# Antibody recognition of a helix-and-strand face on a DUF2188 domain protein

The surface covered here is a mostly greasy face of the target, where a helix lies beside β-strands. One end of the helix carries charge, and aromatic side chains stand along it. The target is a DUF2188 domain-containing protein from *Luteimonas*, and the binder is an antibody Fv with a heavy and a light chain. Both the structures and the verdicts on binding are calculated by a structure prediction model; no laboratory measurement stands behind them. Numbering is sequential along each chain shown.

Target sequence: MSRELIEIEAVGDGWLVRSGDACQVFVTKFQAIEQAYMLATRRYVQTGCPTGVQVPVSGSGPVIVGTCG

Starting design: VH: EVQLVESGGDLVKPGGSLKLSCAASGFTSEYYLDSWVRQTPDKRLEWVATISGDGSMTYYPDTVKGRFTISRDNAKNTLYLQMSSLKSEDTAMYYCTRESVLYVEEFLKDAYWGQGTSVTVSS VL: NIMMTQSPSSLAVSAGEKVTMNCKSSQSLFSILFGKNSLAWYQQKPGQSPKLLIYWASTRDSGVPDRFTGSGSGTDFTLTISSVQTEDLAVYYCHQRLSFSSSTFGGGTKLEIK

Modelled complex:
């Protein structure tokens, strides 16, 4: 079972959270992080599929910062 | 190297107001939370406010909600706590703290504390 | 709210002895997202601010001697000092931050050296 990543990406003046086909833009990165953490946890609890959160980090690129399962 | 230096503690009368400052230096993390934590004379530690590094999110316990306001000025790298309607039970040493919200191997949880500033609320 | 209860409130031991102190939370501190318990231990020596010793229940902070061991999970946590040194005179606090909006300290355990 492959891990589903909730991805955060900087876009324009906002922060995109992508979960499968769905996406939502937040004004701040901390809102996006909090929402991504909640989505990864909820998706795992609801489906049993492994999930994780991917966050852009300056100087390092995308980093996985949390995993469920 | 992270350094947090609080200032602005004073003796105030009940019902009064006071604004505390916390100057931060030596730190460039983009993913942190800053908090005020107070230590009462009986040595108990009590969280009183948290703000995100970009200032977009704030949190308070019920004991101070509506009376205390946390804020920041990122151009000055300074954290503030505005206290109003002060009570004798607000007497404490007030510390500012900083911690990361990212928990990967390179960014292990850190918790930095200042030296504290003393607030006494007394008639 | 998550309540944190520490025991004992104080204890005194001779240098070289083993010390165990406990912290109990009113609900589980296990974070599903991080696969770890959101429990930290702080040391506050006389006249100083608190200093982080242990985070994620069992991970020692940088520079913390290996005589300090954190253990436990869920609601029950333990800090053990395997051979107490005179410089370990302090009050020890457990702390939870399960979410951005929740932060609770235990009442503390005062360690004295006979």
């Amino acid at each position: 079972m492959s891990r589903e990543l909730i991805e955060i990406e900087a876009v324009g003046d906002g922060w995109l959270v992508r979960s499968g086909d769905a996406c939502q833009v937040f004004v701040t990165k901390f809102q996006a992080i909090e929402q991504a953490y909640m989505l990864a946890t909820r998706r795992y609890v609801q489906t049993g599929c492994p999930t994780g959160v991917q966050v852009p980090v300056s100087g390092s690129g995308p980093v996985i910062v949390g995993t469920c399962g | 190297e992270v350094q947090l230096v609080e200032s602005g503690g004073d003796l105030v009368k009940p019902g009064g107001s006071l604004k505390l400052s916390c100057a931060a230096s030596g730190f460039t993390s983009e993913y942190y939370l800053d908090s005020w934590v107070r230590q009462t004379p009986d040595k108990r530690l009590e969280w009183v406010a948290t703000i995100s590094g970009d200032g977009s999110m704030t949190y308070y316990p019920d004991t101070v909600k509506g009376r205390f306001t946390i804020s920041r000025d990122n151009a000055k790298n300074t954290l503030y706590l505005q206290m109003s309607s002060l009570k004798s039970e607000d007497t404490a040493m007030y510390y500012c703290t900083r911690e990361s919200v990212l928990y990967v191997e390179e960014f292990l949880k850190d918790a930095y504390w200042g030296q504290g500033t003393s607030v006494t609320v007394s008639s | 709210n998550i309540m944190m209860t520490q025991s004992p409130s104080s204890l005194a031991v001779s240098a070289g002895e083993k010390v165990t102190m406990n912290c109990k939370s009113s609900q589980s501190l296990f974070s599903i997202l991080f696969g770890k318990n959101s429990l930290a231990w702080y040391q506050q020596k006389p006249g100083q601010s608190p200093k982080l010793l242990i985070y994620w229940a069992s991970t020692r902070d940088s520079g913390v001697p290996d005589r300090f061991t954190g253990s436990g999970s869920g609601t029950d946590f333990t800090l053990t000092i395997s051979s107490v040194q005179t410089e370990d005179l302090a009050v020890y606090y457990c702390h939870q931050r399960l979410s951005f909006s929740s932060s609770t300290f235990g009442g503390g355990t005062k360690l004295e050296i006979k």

In the starting model, the heavy chain covers target Lys29, Phe30 and Ile33 on the helix and Val55, Val57 and Val65 on the strands. The light chain sits further along, over target Tyr37, Thr41 and Tyr44 and the strand from Gly66 to Cys68. Each candidate below is built from the best design so far and compared with it.

## Heavy CDR-H1 and light CDR-L1

The first candidate is heavy p.Tyr32Lys / light p.Leu33Pro. Heavy Tyr32 only grazes target Phe30. Light Leu33 is more deeply engaged, lying against target Tyr37, Gly66 and Cys68 and pairing backbone to backbone with Thr67. Computed binding goes down, and the starting design remains the best design so far. The model settles on no position for either new side chain. Proline has no backbone NH to offer, which may cost the pairing with the strand, but the two mutations cannot be separated.

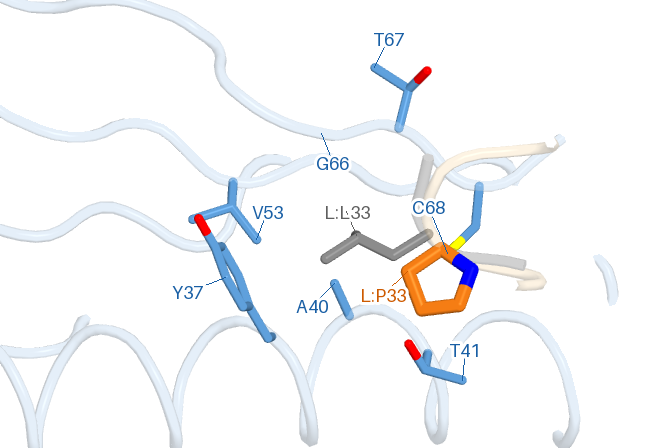
Light p.Leu33Pro laid onto the earlier pose, with the old side chain gray, the new one orange and target residues, including Tyr37, Gly66, Thr67 and Cys68, blue. Throughout, dashed lines are the polar contacts of just the one model drawn; the description keeps to bonds found in a majority of the models.

Next comes heavy p.Tyr31Ile / light p.Ile32Thr. Heavy Tyr31 rests on target Lys29, Ile33, Val55 and Val57, and its side chain hydrogen-bonds to the backbone of Pro56. Light Ile32 lies against target Thr41 and Tyr44. With both replaced, computed binding goes down and the best design so far stands. Neither new side chain is placed reliably. Isoleucine cannot make tyrosine's side-chain hydrogen bond, a plausible part of the loss.

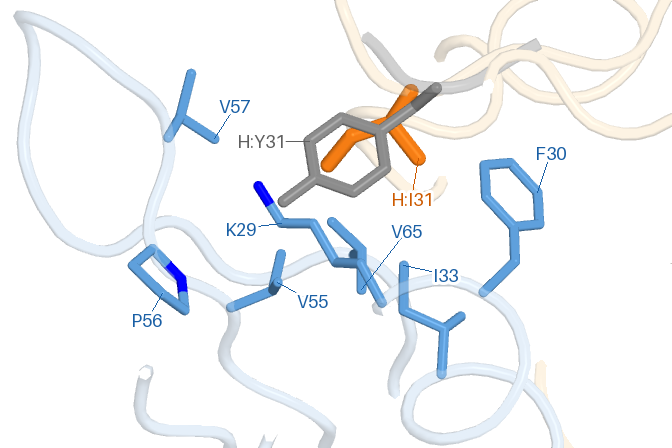
Heavy p.Tyr31Ile beside target Lys29, Ile33, Val55, Pro56 and Val57.

Heavy p.Tyr31Met / heavy p.Ser56Asn returns to the same tyrosine and adds a CDR-H2 position, where Ser56 touches target Thr28 and hydrogen-bonds to it. Here too computed binding goes down, and nothing is carried forward. The new contacts are unresolved. Methionine, though long and greasy, also lacks a hydroxyl; whether Asn56 contributes is unknown.

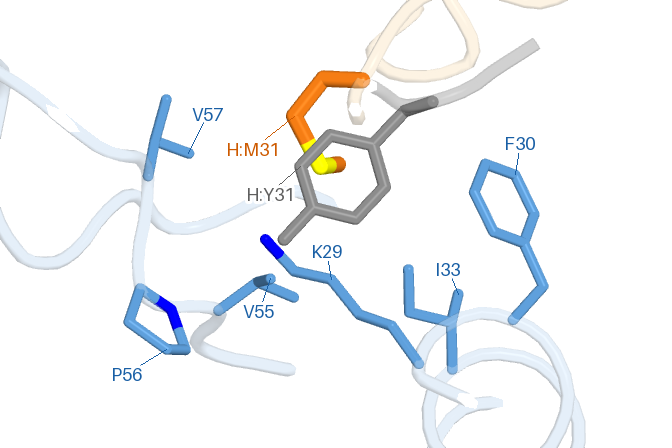
Heavy p.Tyr31Met beside target Lys29, Ile33, Val55, Pro56 and Val57.

The following candidate carries heavy p.Glu30Leu / light p.Leu33Trp. Heavy Glu30 forms a salt bridge with target Lys29 and a hydrogen bond to Ser58, while light Leu33 has the strand contacts already described. Computed binding goes down; the best design so far is kept. No dependable position emerges for Leu30 or Trp33. Leucine has no charge to offer Lys29, which may matter, as may the bulk of tryptophan.

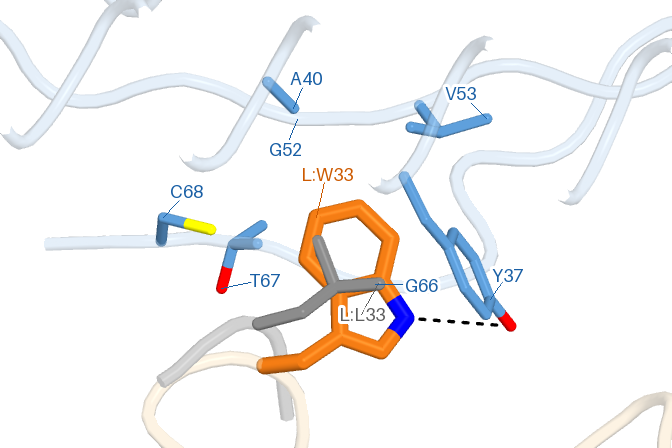
Light p.Leu33Trp beside target Tyr37, Val53, Gly66, Thr67 and Cys68.

In heavy p.Tyr31Asp / light p.Phe34Arg, the heavy mutation again replaces the tyrosine over target Lys29, and the light one replaces a phenylalanine lying on Tyr37 and Gly66. Computed binding holds about level, so the candidate is not adopted. Asp31 now forms a salt bridge with Lys29, in place of the one from heavy Glu30, and Arg34 merely brushes Thr67. Heavy Val101 gains contact with Phe30, while heavy Tyr103 and light Phe100 gain contact with Tyr37. A negative charge facing Lys29 probably offsets some of what tyrosine provided.

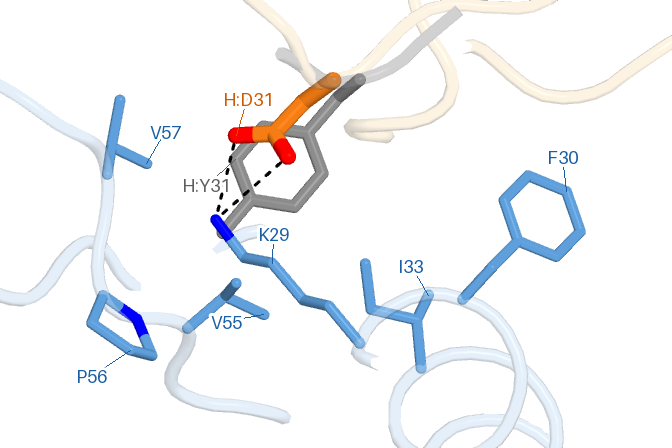
Heavy p.Tyr31Asp beside target Lys29, Ile33, Val55, Pro56 and Val57.

## Heavy CDR-H3 and the light-chain loops

Heavy p.Leu102Ile / light p.Phe100Met changes two greasy contacts: heavy Leu102 against target Val65, and light Phe100 against target Glu34. Computed binding goes down, leaving the best design so far in place. The model gives no trustworthy view of either replacement. Both stay greasy, so greasiness alone does not seem to be enough; the aromatic ring lost at light 100 is one possible reason.

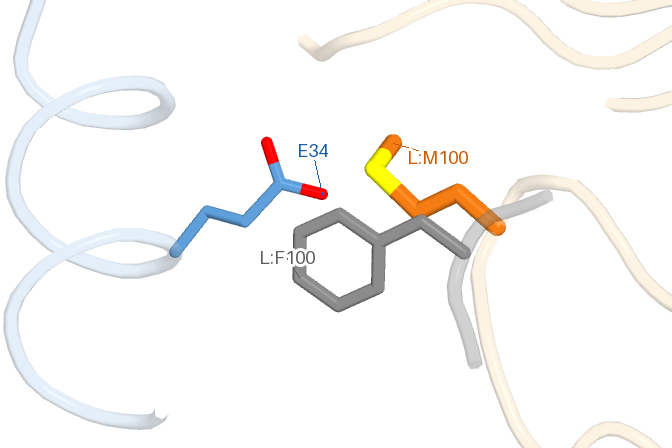
Light p.Phe100Met laid onto the earlier pose, near target Glu34.

Light p.Ile32Leu is a single mutation at the residue over target Thr41 and Tyr44. It leaves computed binding about level and is not carried forward. The position of Leu32 is uncertain, but the exchange swaps one greasy side chain for another of the same size, which fits the small effect.

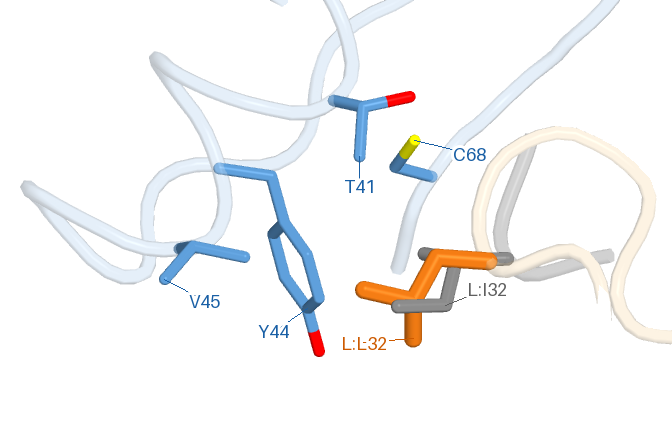
Light p.Ile32Leu beside target Thr41, Tyr44, Val45 and Cys68.

Then heavy p.Val101Phe / light p.Leu33Lys is tested. Val101 uses its backbone to hydrogen-bond to target Tyr37; light Leu33 is the strand-pairing residue met earlier. Computed binding goes down, and the best design so far does not change. Neither new side chain has a settled place. Lysine brings a positive charge into greasy surroundings, a likely burden, though Phe101 may share the blame.

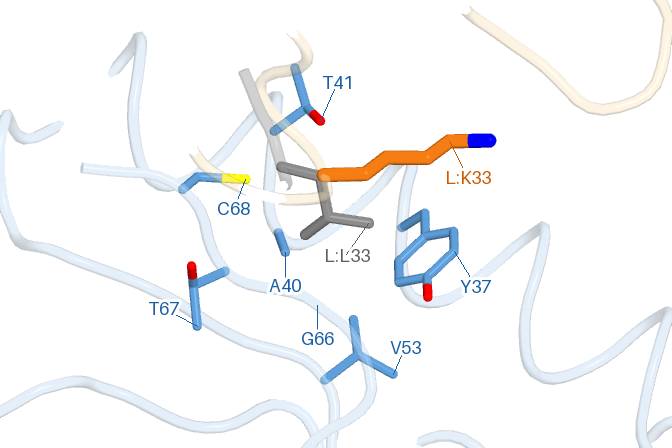
Light p.Leu33Lys beside target Tyr37, Val53, Gly66, Thr67 and Cys68.

## Heavy CDR-H2 over the target helix

Heavy p.Tyr32Trp / heavy p.Ser52Asp alters two neighbors of target Phe30: Tyr32 grazes it, and Ser52 lies directly against it. Computed binding goes down, so neither mutation is kept. Their new contacts cannot be read from the model. Both replacements are larger than the originals, and crowding near Phe30 is a possible cause.

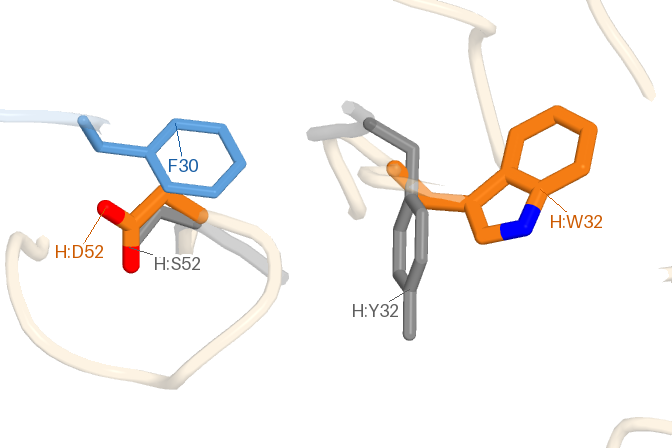
Heavy p.Tyr32Trp and p.Ser52Asp laid onto the earlier pose, near target Phe30.

Heavy p.Ser52Leu / heavy p.Gly53Thr works on the same patch, where Ser52 rests on target Phe30 and Gly53 just reaches it. Once more computed binding goes down, and the best design so far is retained. The model commits to no arrangement of the new side chains. Leucine is much bulkier than serine, which may crowd the contact; the share due to Thr53 is unclear.

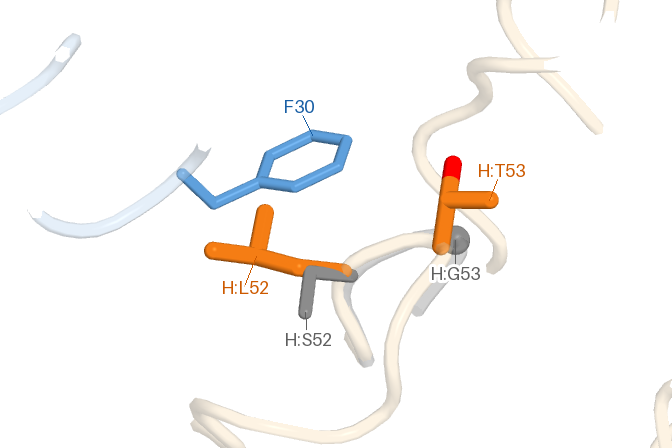
Heavy p.Ser52Leu and p.Gly53Thr laid onto the earlier pose, near target Phe30.

In heavy p.Met57Leu / light p.Ile32Leu, the heavy residue begins against target Phe30 and Gln31, and the light one against Thr41 and Tyr44. Computed binding goes up, and both mutations are carried forward. Leu57 keeps its old contacts and adds Glu34; Leu32 keeps its own. Heavy Tyr31 now hydrogen-bonds to Lys29 rather than to the Pro56 backbone, heavy Glu30 loses its salt bridge, and light Phe100 reaches Tyr37. Since light p.Ile32Leu alone had little effect, the gain seems to need Leu57, by itself or in partnership.

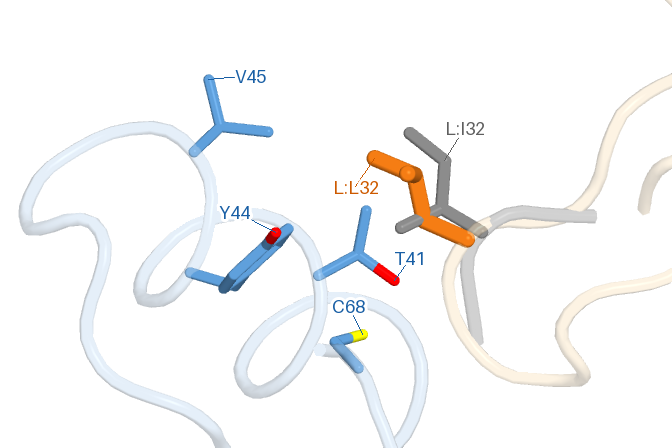
Light p.Ile32Leu beside target Thr41, Tyr44, Val45 and Cys68.

## The heavy CDR-H3 loop

Heavy p.Val101Ile acts alone on the residue whose backbone hydrogen-bonds to target Tyr37. Computed binding goes up, and Ile101 joins the best design so far. The backbone bond remains, and the side chain now lies against Phe30 and Ile33. The slightly larger greasy side chain probably covers more of the helix.

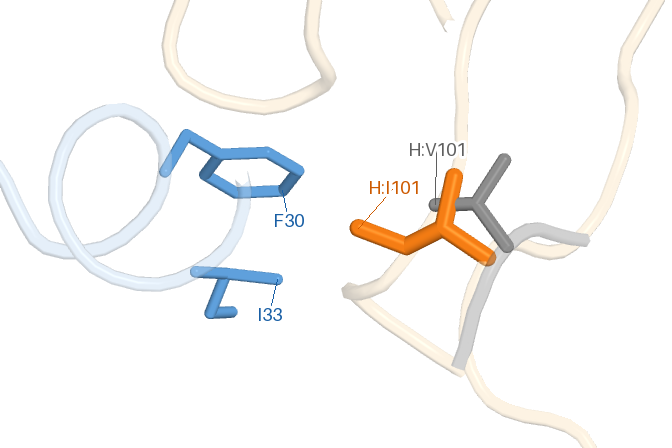
Heavy p.Val101Ile beside target Phe30 and Ile33.

Heavy p.Lys109Tyr / heavy p.Asp110Glu changes two residues with no steady target contact. Computed binding goes up, and the pair is carried forward. Tyr109 and Glu110 do not touch the target either. Elsewhere, heavy Leu102 gains Val55 while heavy Val104 loses Val65. These small shifts do not explain the gain.

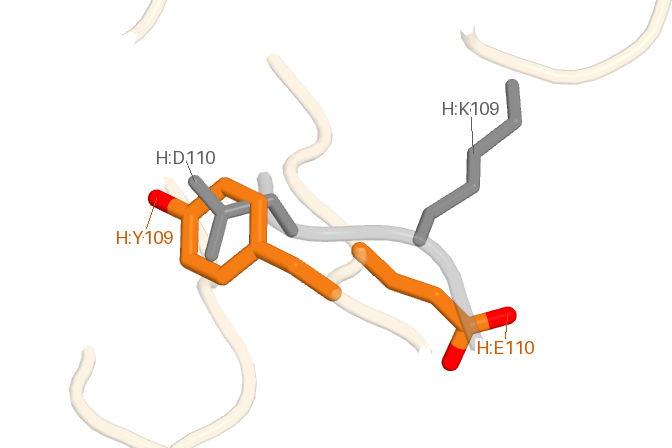
Heavy p.Lys109Tyr and p.Asp110Glu, with the old binder laid onto the new pose and no target residue close enough to show.

## Both chains across the interface

Heavy p.Gly53Val / light p.Ser31Asn pairs a residue that grazes target Phe30 with one that has no steady contact. Computed binding goes up, and both are adopted. Val53 still only grazes Phe30, and Asn31 remains clear of the target, so the contacts leave the improvement unexplained.

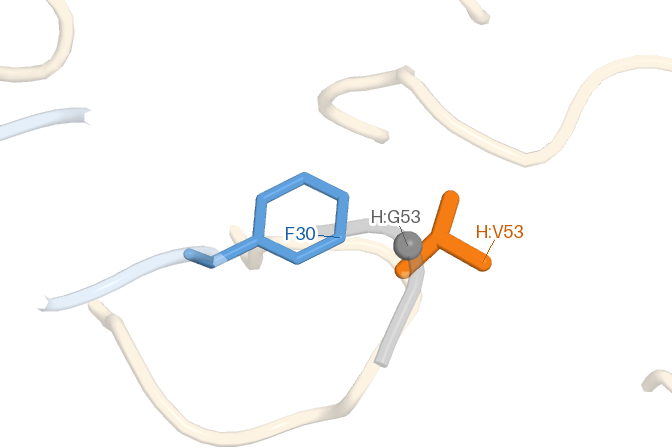
Heavy p.Gly53Val near target Phe30.

Heavy p.Tyr59Ala / light p.Phe100Asp affects two residues around target Glu34: Tyr59 hydrogen-bonds to it, and Phe100 lies on it and on Tyr37. Computed binding goes down sharply, and the best design so far is unchanged. The replacements have no reliable placement. Alanine cannot make the side-chain hydrogen bond, and aspartate sets a negative charge near Glu34's own; either could contribute.

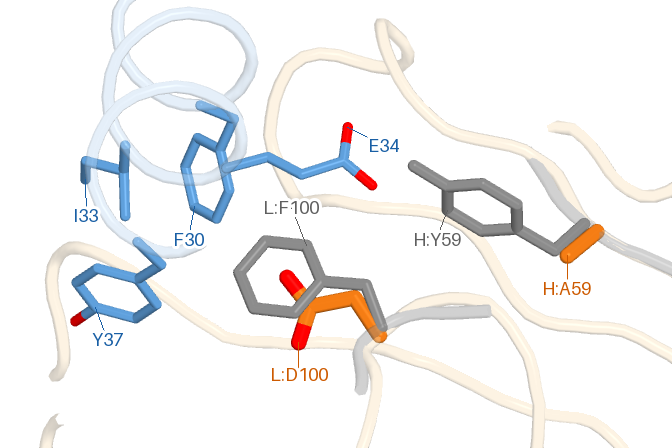
Heavy p.Tyr59Ala and light p.Phe100Asp laid onto the earlier pose, near target Phe30, Ile33, Glu34 and Tyr37.

Heavy p.Glu30Met / heavy p.Leu102Phe follows. In the current design Glu30 only skims target Phe30 and Ser58, while Leu102 lies against Val55 and Val65. Computed binding drops a long way, and neither mutation is retained. Where the new side chains go is unclear. Phenylalanine may be too large for the space leucine fills, but Met30 cannot be cleared.

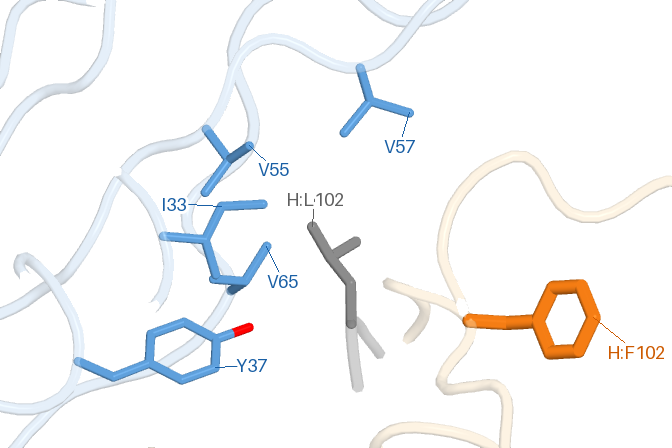
Heavy p.Leu102Phe laid onto the earlier pose, near target Ile33, Tyr37, Val55, Val57 and Val65.

Heavy p.Leu108Pro stands alone, at a CDR-H3 residue with no steady target contact. Computed binding falls steeply, and Leu108 stays. Pro108 does not touch the target either, but heavy Leu102 loses Val55 and light Leu33 loses Val53, while heavy Val104 gains Val65. Proline restricts the backbone, so it may disturb the loop that positions these neighbors.

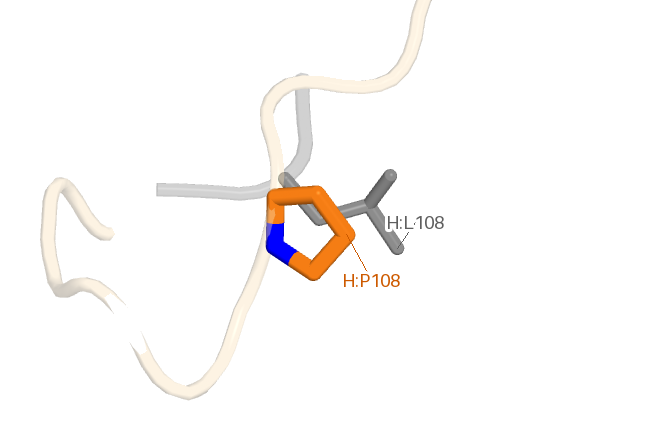
Heavy p.Leu108Pro, with no target residue close enough to show.

The overall best is therefore the design carrying heavy p.Gly53Val / p.Met57Leu / p.Val101Ile / p.Lys109Tyr / p.Asp110Glu and light p.Ser31Asn / p.Ile32Leu. Its computed binding is far above that of the start, and its predicted interface is confident.

Final design: VH: EVQLVESGGDLVKPGGSLKLSCAASGFTSEYYLDSWVRQTPDKRLEWVATISVDGSLTYYPDTVKGRFTISRDNAKNTLYLQMSSLKSEDTAMYYCTRESILYVEEFLYEAYWGQGTSVTVSS VL: NIMMTQSPSSLAVSAGEKVTMNCKSSQSLFNLLFGKNSLAWYQQKPGQSPKLLIYWASTRDSGVPDRFTGSGSGTDFTLTISSVQTEDLAVYYCHQRLSFSSSTFGGGTKLEIK

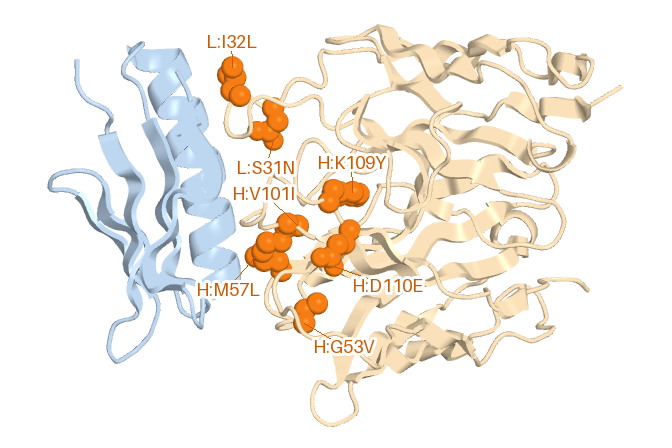
The whole final complex, with the target pale blue, the binder pale orange and the side chains that differ from the start as orange spheres.

## What this target wants from a binder

Over the helix, the predictions favor greasy side chains of moderate size: leucine at heavy 57 and isoleucine at heavy 101, the latter supported by a mutation tested alone. Small serine at heavy 52 suits target Phe30; aspartate and leucine there both came with losses, though each had a partner. Near target Lys29, heavy 31 favors a side chain that can hydrogen-bond or carry negative charge. Tyrosine serves in the best design, and aspartate held level in a pair, whereas isoleucine and methionine appeared in weaker pairs.

Against the strands, leucine is favored at heavy 102 and light 33. Isoleucine and phenylalanine at the first, and proline, tryptophan and lysine at the second, all came with predicted losses, always beside another mutation. Light 32 accepts isoleucine or leucine. Around target Glu34, the predictions favor keeping heavy Tyr59 and an aromatic at light 100, and avoiding a negative charge there, although the evidence is again from pairs.

Residues away from the target deserve equal care. Proline at heavy 108, tested alone, is clearly disfavored, while the changes at heavy 109 and 110 helped together for reasons the contacts do not show.